Substitutions in a minibinder against a YdhG-like domain

The target is a YdhG-like domain-containing protein from the Bacteroidota/Chlorobiota group.

Target sequence: MDAVEAYILDLEEPQRSILEYLHQLLLSHPEVTCQIRYKIPFYSRKKWVCYTNPREGGIELAFIQGAELSNEQGLLQARGRKMVTGVVFQSVGDIPEAALLEVIQEALLLDEVAPYNGPKRKKRKR

Starting binder sequence: QEEFDKYERRVADRFLDILDDIDESASISRAEYLDFFKEFLQQYGYSAEEAEKIYKKWFLKLR

Predicted complex (target, then binder):
């Protein structure tokens, strides 16, 4: 049993079912992997794209580049954070899969420009 | 210069957002903060050495 599977199995319902669903959805995308880092699951392709964390009795899926996402679906909230945005699900039935897939796909498109997703750095002595 | 400072700040702000979420749910040592910061910033084009300098810039002022 790997660390991610153990993490999921330690959750109580409804959190376990929510995370199982999100996990399968995220890993359905090419080259996306999951690792437990700092006691929570991080989802990566070129860099960390999103993470999940228990919140308010449910599971939040948080997007690290969330402030850069369009949020045309209206799903993402900052919740007092400056750059990270996310959505909290209280049940599997609450998950709007089609809209969420659009968000995931946009986040993966942003990830394609990593690690150089910014202006060219001013050169310093090597 | 102003664009580099804004980019650096936005990356640091993402780190702080994540750290606040993690700290709320589990204890994390200060030694882990620097390792976490370096791991994160290297994903955004910074070397480990640059990340350490940026960490001292942002977090020495906090304490």
């Amino acid at each position: 049993m790997d660390a991610v599977e153990a993490y999921i199995l330690d959750l109580e319902e409804p959190q376990r079912s929510i995370l199982e669903y999100l996990h399968q959805l995220l890993l359905s995308h090419p080259e996306v992997t999951c690792q437990i880092r700092y006691k929570i699951p991080f989802y990566s392709r070129k860099k960390w794209v999103c993470y999940t964390n228990p919140r308010e009795g449910g599971i939040e899926l948080a997007f690290i580049q969330g402030a850069e996402l369009s949020n045309e679906q209206g799903l993402l909230q900052a919740r007092g954070r400056k750059m990270v945005t996310g959505v909290v699900f209280q049940s599997v039935g609450d998950i709007p899969e089609a809209a969420l897939l659009e968000v995931i796909q946009e986040a993966l498109l942003l990830d394609e420009v990593a690690p150089y997703n910014g202006p060219k750095r001013k050169k310093r002595k090597r | 210069q102003e664009e580099f400072d804004k980019y650096e700040r936005r990356v640091a702000d993402r780190f702080l957002d994540i750290l606040d979420d993690i700290d709320e749910s589990a204890s994390i040592s200060r030694a882990e903060y620097l390792d976490f910061f370096k791991e994160f910033l290297q994903q955004y084009g910074y070397s480990a050495e640059e990340a350490e300098k940026i960490y001292k810039k942002w977090f020495l002022k906090l304490r």

All structures and binding outcomes here are computed predictions, not measurements.

The first candidate changes the binder from D to W at position 17, Q to R at 43 and G to S at 45. D17 hydrogen-bonds to the target backbone at K82, M83 and V84, Q43 bonds to the backbone of target W48, and G45 only grazes the target. Predicted affinity decreases sharply. R43 and S45 find new polar partners, but the original backbone bonds disappear. Tryptophan cannot accept hydrogen bonds as a carboxylate does, which may explain much of the loss.

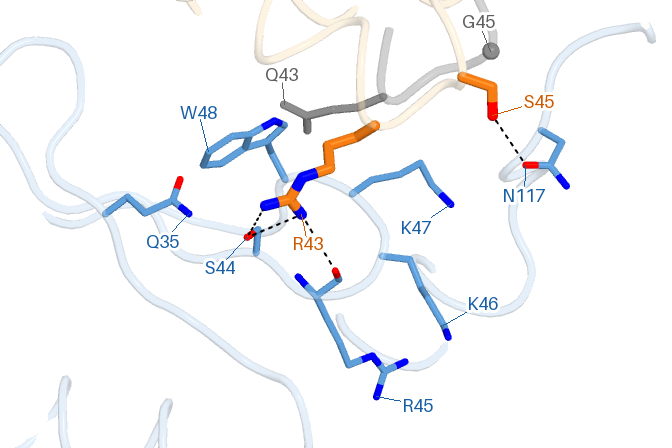
Q to R at 43 and G to S at 45 near target S44, R45, W48 and N117, with old side chains gray, new ones orange and target residues blue. Only one of the repeated predictions is pictured each time, with dashes for its possible hydrogen bonds; the description keeps to bonds found in a majority of the models.

Again from the starting design, the next candidate takes F to M at position 36 and F to H at 40, in the second helix. Both phenylalanines touch target W48, with F36 also reaching target Y38 and F40 target I64. The pair is predicted to be deleterious. M36 keeps only Y38 and H40 hardly reaches W48, so thinning both contacts with that tryptophan at once may be the cost.

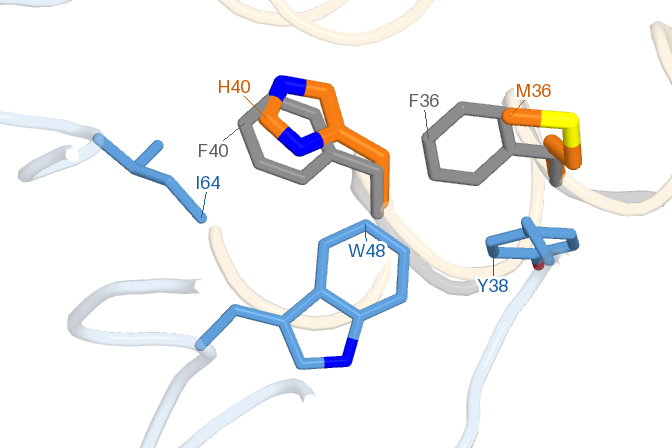
F to M at 36 and F to H at 40, with target Y38, W48 and I64.

I to Y at position 18 comes with Q to K at 43. I18, in the first helix, sits against target F42, Y51 and I64, while Q43 holds the target backbone at W48. This candidate is expected to be a much weaker binder. Y18 leaves I64 and bonds to the backbone of target R37, and K43 loses the W48 bond. A large polar ring may fit this hydrophobic patch poorly, though either substitution could be responsible.

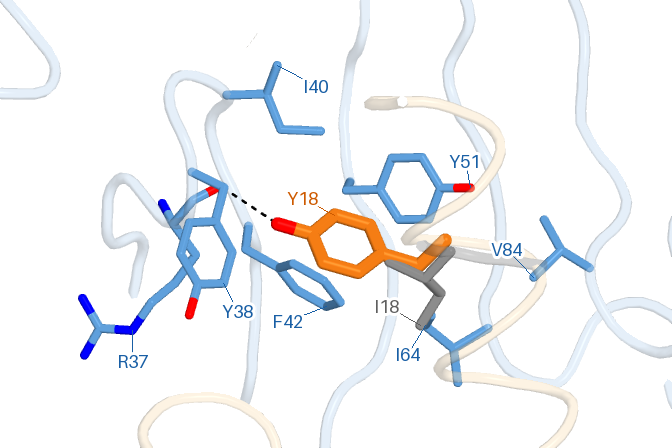
I to Y at 18, with target R37, I40, F42, Y51 and I64.

Another candidate combines Y to R at position 7, Y to Q at 44 and E to Q at 50. Y7 lies along target N117 to P119, Y44 touches target K47, and E50 pairs with target R121. Predicted affinity decreases. R7 and Q44 only brush the target and Q50 disengages, so the binder probably loses its hold on the target's C-terminal loop.

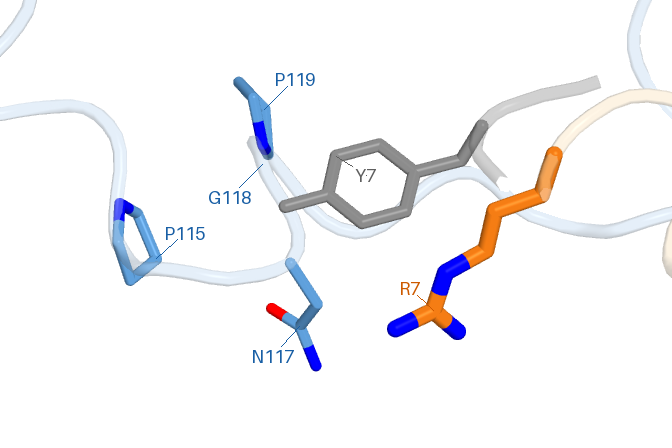
Y to R at 7, beside target P115, N117, G118 and P119.

Next come Q to L at position 1, R to Q at 10 and D to M at 21. Q1 has no lasting partner, R10 touches target M83, and D21 hydrogen-bonds to target Y51 and forms salt bridges with target R55 and R81. The combination is predicted to be harmful. L1 stays free and Q10 keeps M83. M21 rests against target I40, Y51 and N53 but cannot pair with the arginines, the likeliest source of the loss.

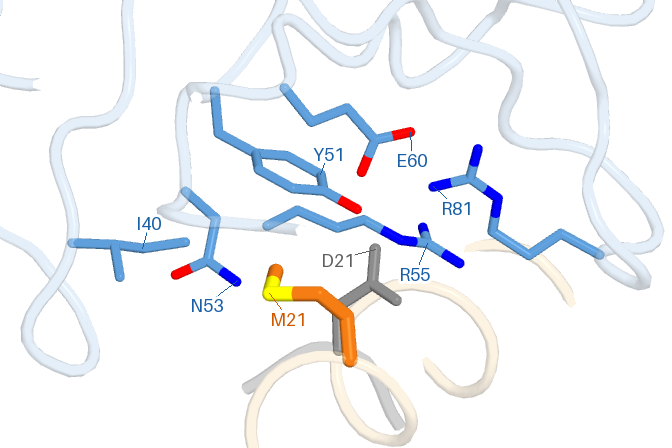
D to M at 21, among target Y51, N53, R55, E60 and R81.

Along the first helix, a candidate changes R to K at position 10, R to M at 14 and I to V at 22. Both arginines touch target M83, R14 also meets target I64 and pairs with target E68, and I22 contacts target Y38, I40 and F42. Predicted affinity increases, and all three substitutions enter the current lead. K10 takes over the E68 salt bridge, M14 lies against target I64, Q65 and M83, and V22 keeps the same partners. Moving the charge to position 10 plausibly frees 14 for a better hydrophobic fit, although no substitution is tested alone.

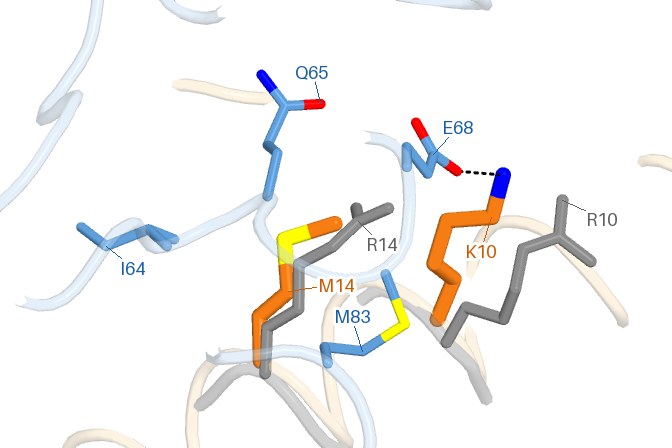
R to M at 14 and R to K at 10, with target I64, Q65, E68 and M83.

On this new lead, F to L at position 4 joins Q to E at 43 and Y to E at 46. F4 touches target Y116, Q43 bonds to the backbone of target W48, and Y46 has no stable contact. The result is expected to be a weaker binder. L4 shifts to target P119 and E46 pairs with target R121, but E43 loses the backbone bond. The added salt bridge apparently does not cover the losses.

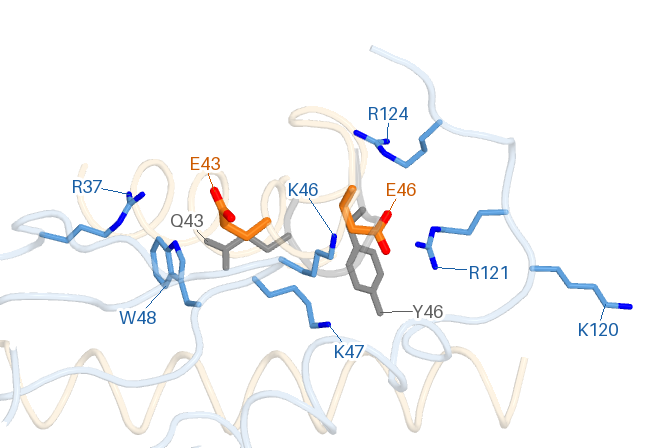
Q to E at 43 and Y to E at 46, near target K47, W48 and R121.

The following candidate has M to Q at position 14, S to I at 27 and Y to D at 44. M14 contacts target I64, Q65 and M83, S27 is an unengaged loop residue, and Y44 leans on target K47. These substitutions are predicted to be strongly deleterious. Q14 and D44 bond to the target backbone at I64 and Y116 respectively, and I27 remains free. The new bonds may not repay the lost nonpolar contact or the cost of stripping water from polar groups.

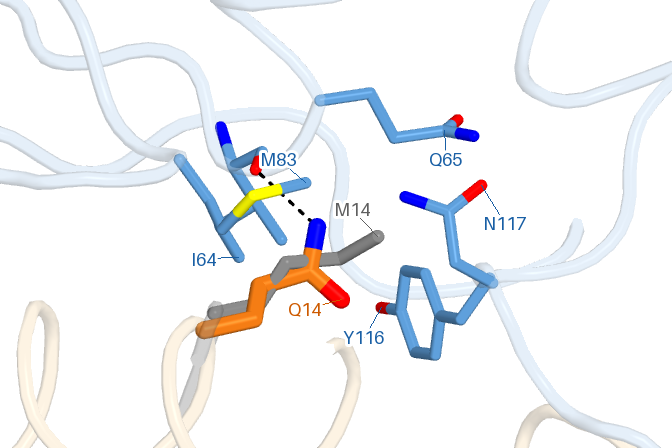
M to Q at 14, with target I64, Q65 and M83.

Q to R at position 1 is tried with F to Y at 36 and Y to F at 44. Q1 grazes target R124, F36 touches target Y38 and W48, and Y44 touches target K47. Predicted affinity decreases. R1 has no partner, Y36 loses W48, and F44 adds target Q65. Binder E39 also loses its hydrogen bond to target Y38, which may contribute, but the contacts offer no clear explanation.

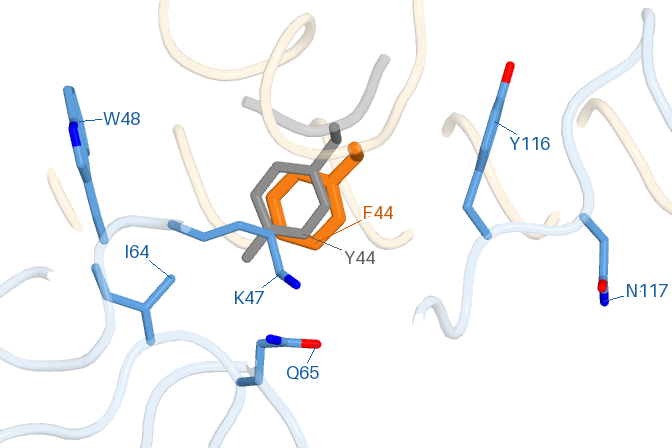
Y to F at 44, near target K47, W48 and Q65.

A further candidate pairs D to S at position 21 with Q to E at 43, replacing the partner of target R55 and R81 and the amide bonded to target W48. The pair is predicted to be harmful. S21 preserves the hydrogen bond to target Y51 but neither salt bridge, and E43 again lacks the backbone bond. This suggests that the charge at 21, the amide at 43, or both matter beyond simple contact.

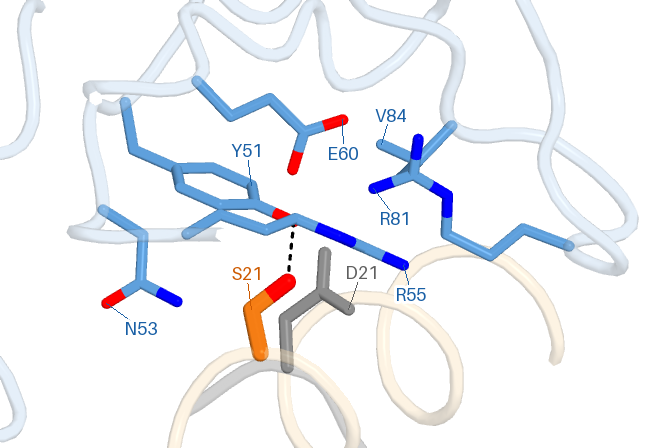
D to S at 21, with target Y51, N53, R55 and R81.

D to Y at position 17 accompanies Y to H at 44. D17 grips the target backbone from K82 to V84, and Y44 touches target K47. Predicted affinity drops steeply. H44 keeps its neighbor, but Y17 makes none of the backbone bonds, the binder shifts, and its K10 separates from target E68. As with tryptophan, an aromatic ring seems unable to replace this small anchoring carboxylate.

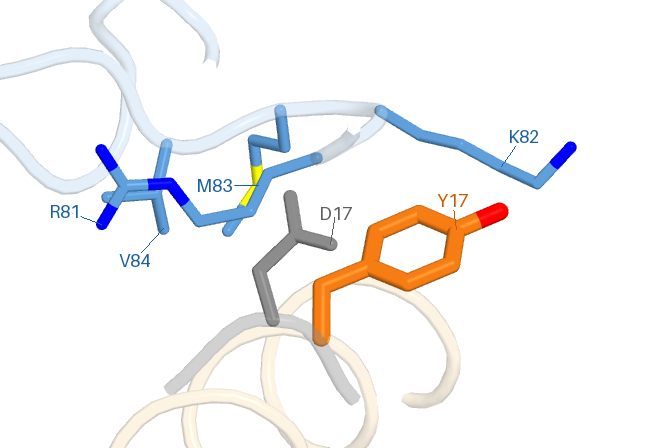
D to Y at 17, beside target R81, K82, M83 and V84.

The next candidate carries Y to M at position 7, E to D at 39 and Q to Y at 43. In the current lead, Y7 bonds to the backbone of target Y116, E39 engages target R37, Y38 and W48, and Q43 bonds to target W48. It is expected to be a far weaker binder. M7 and Y43 stay in contact without those hydrogen bonds, and D39 disengages. Aspartate keeps the charge but is probably too short to reach.

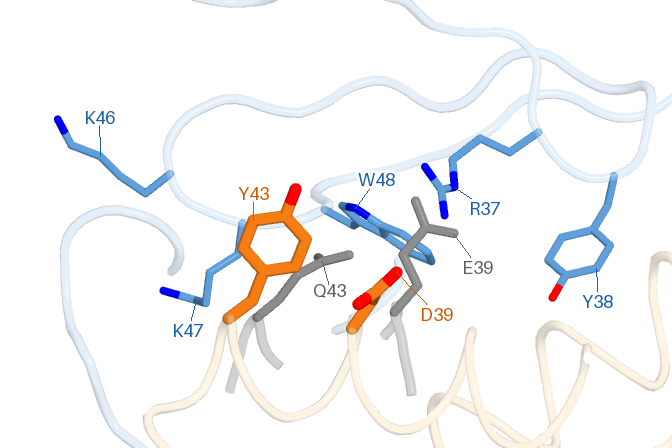
Q to Y at 43 and E to D at 39, with target R37, Y38, K47 and W48.

S to K at position 25 is combined with F to M at 36. S25 hydrogen-bonds to target N53, and F36 touches target Y38 and W48. The combination is predicted to be beneficial, and both substitutions pass into the current lead. K25 only skims the target, M36 keeps Y38, and binder A26 now reaches Y38 too. These contacts do not readily explain the gain. M36 also appeared in a weaker candidate, so its effect may depend on the accompanying residues.

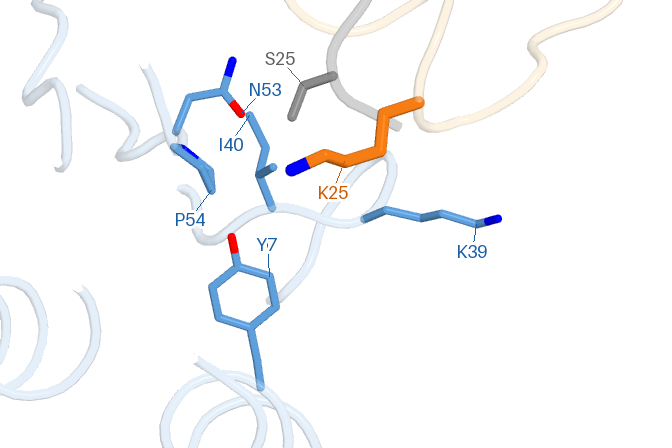
S to K at 25, near target Y7, K39, I40, N53 and P54.

From there, a candidate makes D to N at position 13 and M to I at 14. D13 touches target K82, and M14 spans target I64, Q65 and M83. Predicted affinity decreases. N13 still meets K82 but without an opposite charge, and I14 no longer reaches Q65. Either the lost attraction or the shorter, branched side chain could account for this.

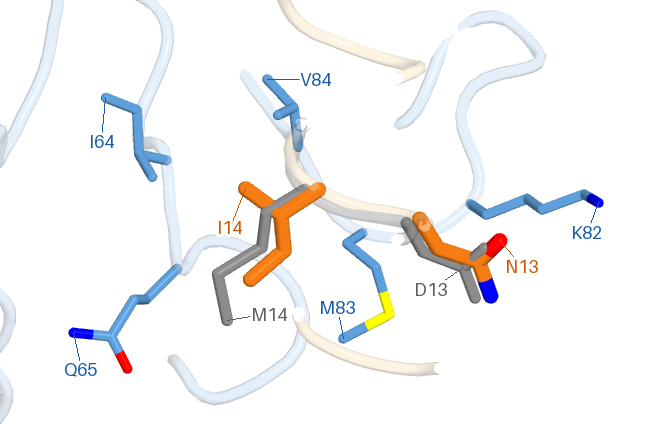
M to I at 14 and D to N at 13, with target I64, Q65, K82 and M83.

S to N at position 27 comes with F to H at 40. S27 has no steady partner, while F40 contacts target W48 and I64. The pair is predicted to be neutral, and the current lead stays. N27 is free, and H40 gives up I64 but holds W48, which it scarcely reached in the earlier candidate. Binder I18 also gains W48, perhaps compensating.

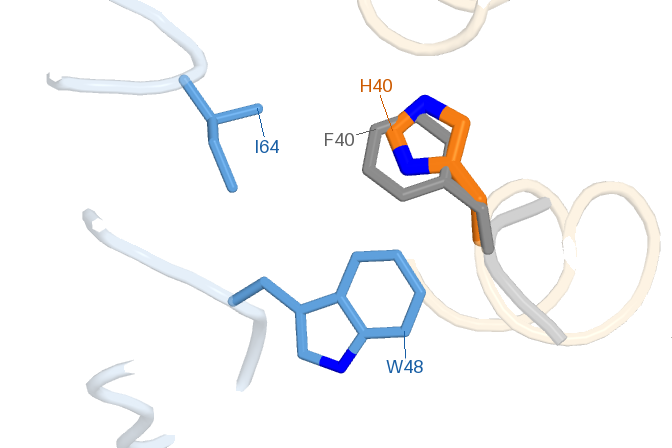
F to H at 40, with target W48 and I64.

The same S to N at position 27 and F to H at 40 are then joined by D to T at 5, where the aspartate makes no lasting target contact. Predicted affinity is essentially unchanged, and nothing is carried forward. H40 and binder I18 again touch target W48, while T5 and N27 remain unengaged, which probably explains the tolerance at those two positions.

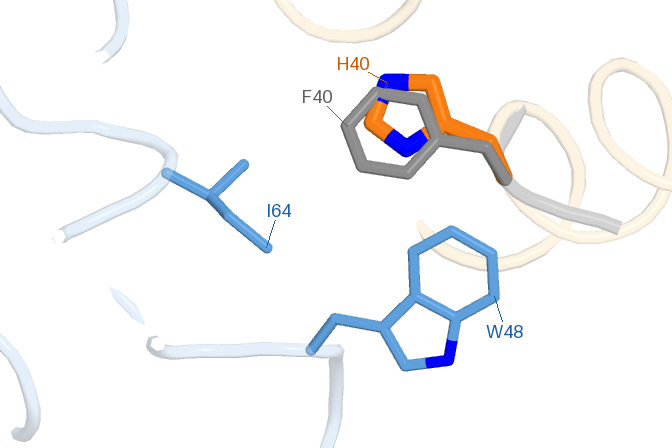
F to H at 40 in this candidate, beside target W48 and I64.

Another candidate changes I to M at position 18, D to H at 21 and Q to S at 43. I18 touches target F42 and I64, D21 pairs with target R55 and R81, and Q43 bonds to target W48. The set is predicted to be very harmful. M18 adds target W48 and Y51, but H21 forms no salt bridges and S43 barely reaches the target. Broader hydrophobic contact seems unable to make up for the missing polar anchors.

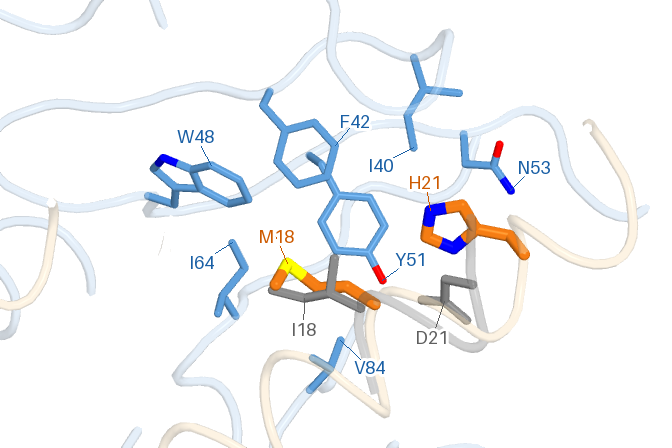
D to H at 21 and I to M at 18, with target F42, W48, Y51, N53 and I64.

The best design overall carries K10, M14, V22, K25 and M36. It has a confidently modelled interface and is expected to be a much stronger binder than the starting design.

Final binder sequence: QEEFDKYERKVADMFLDILDDVDEKASISRAEYLDMFKEFLQQYGYSAEEAEKIYKKWFLKLR

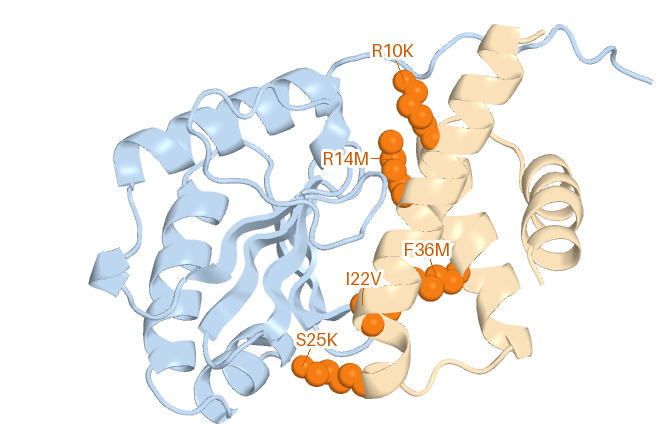
The final complex, with the target pale blue, the binder pale orange and side chains that differ from the start as orange spheres.

The predictions favor a binder with precise polar anchors around a hydrophobic center, though the substitutions come in groups and individual roles are inferred. The first helix wants D17 against the target backbone from K82 to V84, D21 between target R55 and R81, and K10 paired with target E68. Between these, it favors a long, flexible M14 over target I64 and M83, I18 against target F42, and a compact aliphatic residue at 22 beside target Y38 and I40. The second helix wants the reach of E39 toward target R37 and Y38, and the amide of Q43 at the backbone of target W48. Aromatic F4, Y7 and Y44 are worth keeping, as are K25 and M36 together, while positions 5, 27 and 40 show some tolerance.

The predictions disfavor aromatic rings at 17, loss of the negative charge at 21, glutamine at 14, tyrosine at 18, a shorter acid at 39 and every replacement tried at 43. New contacts elsewhere do not rescue any candidate that gives up the anchor at 17, 21 or 43.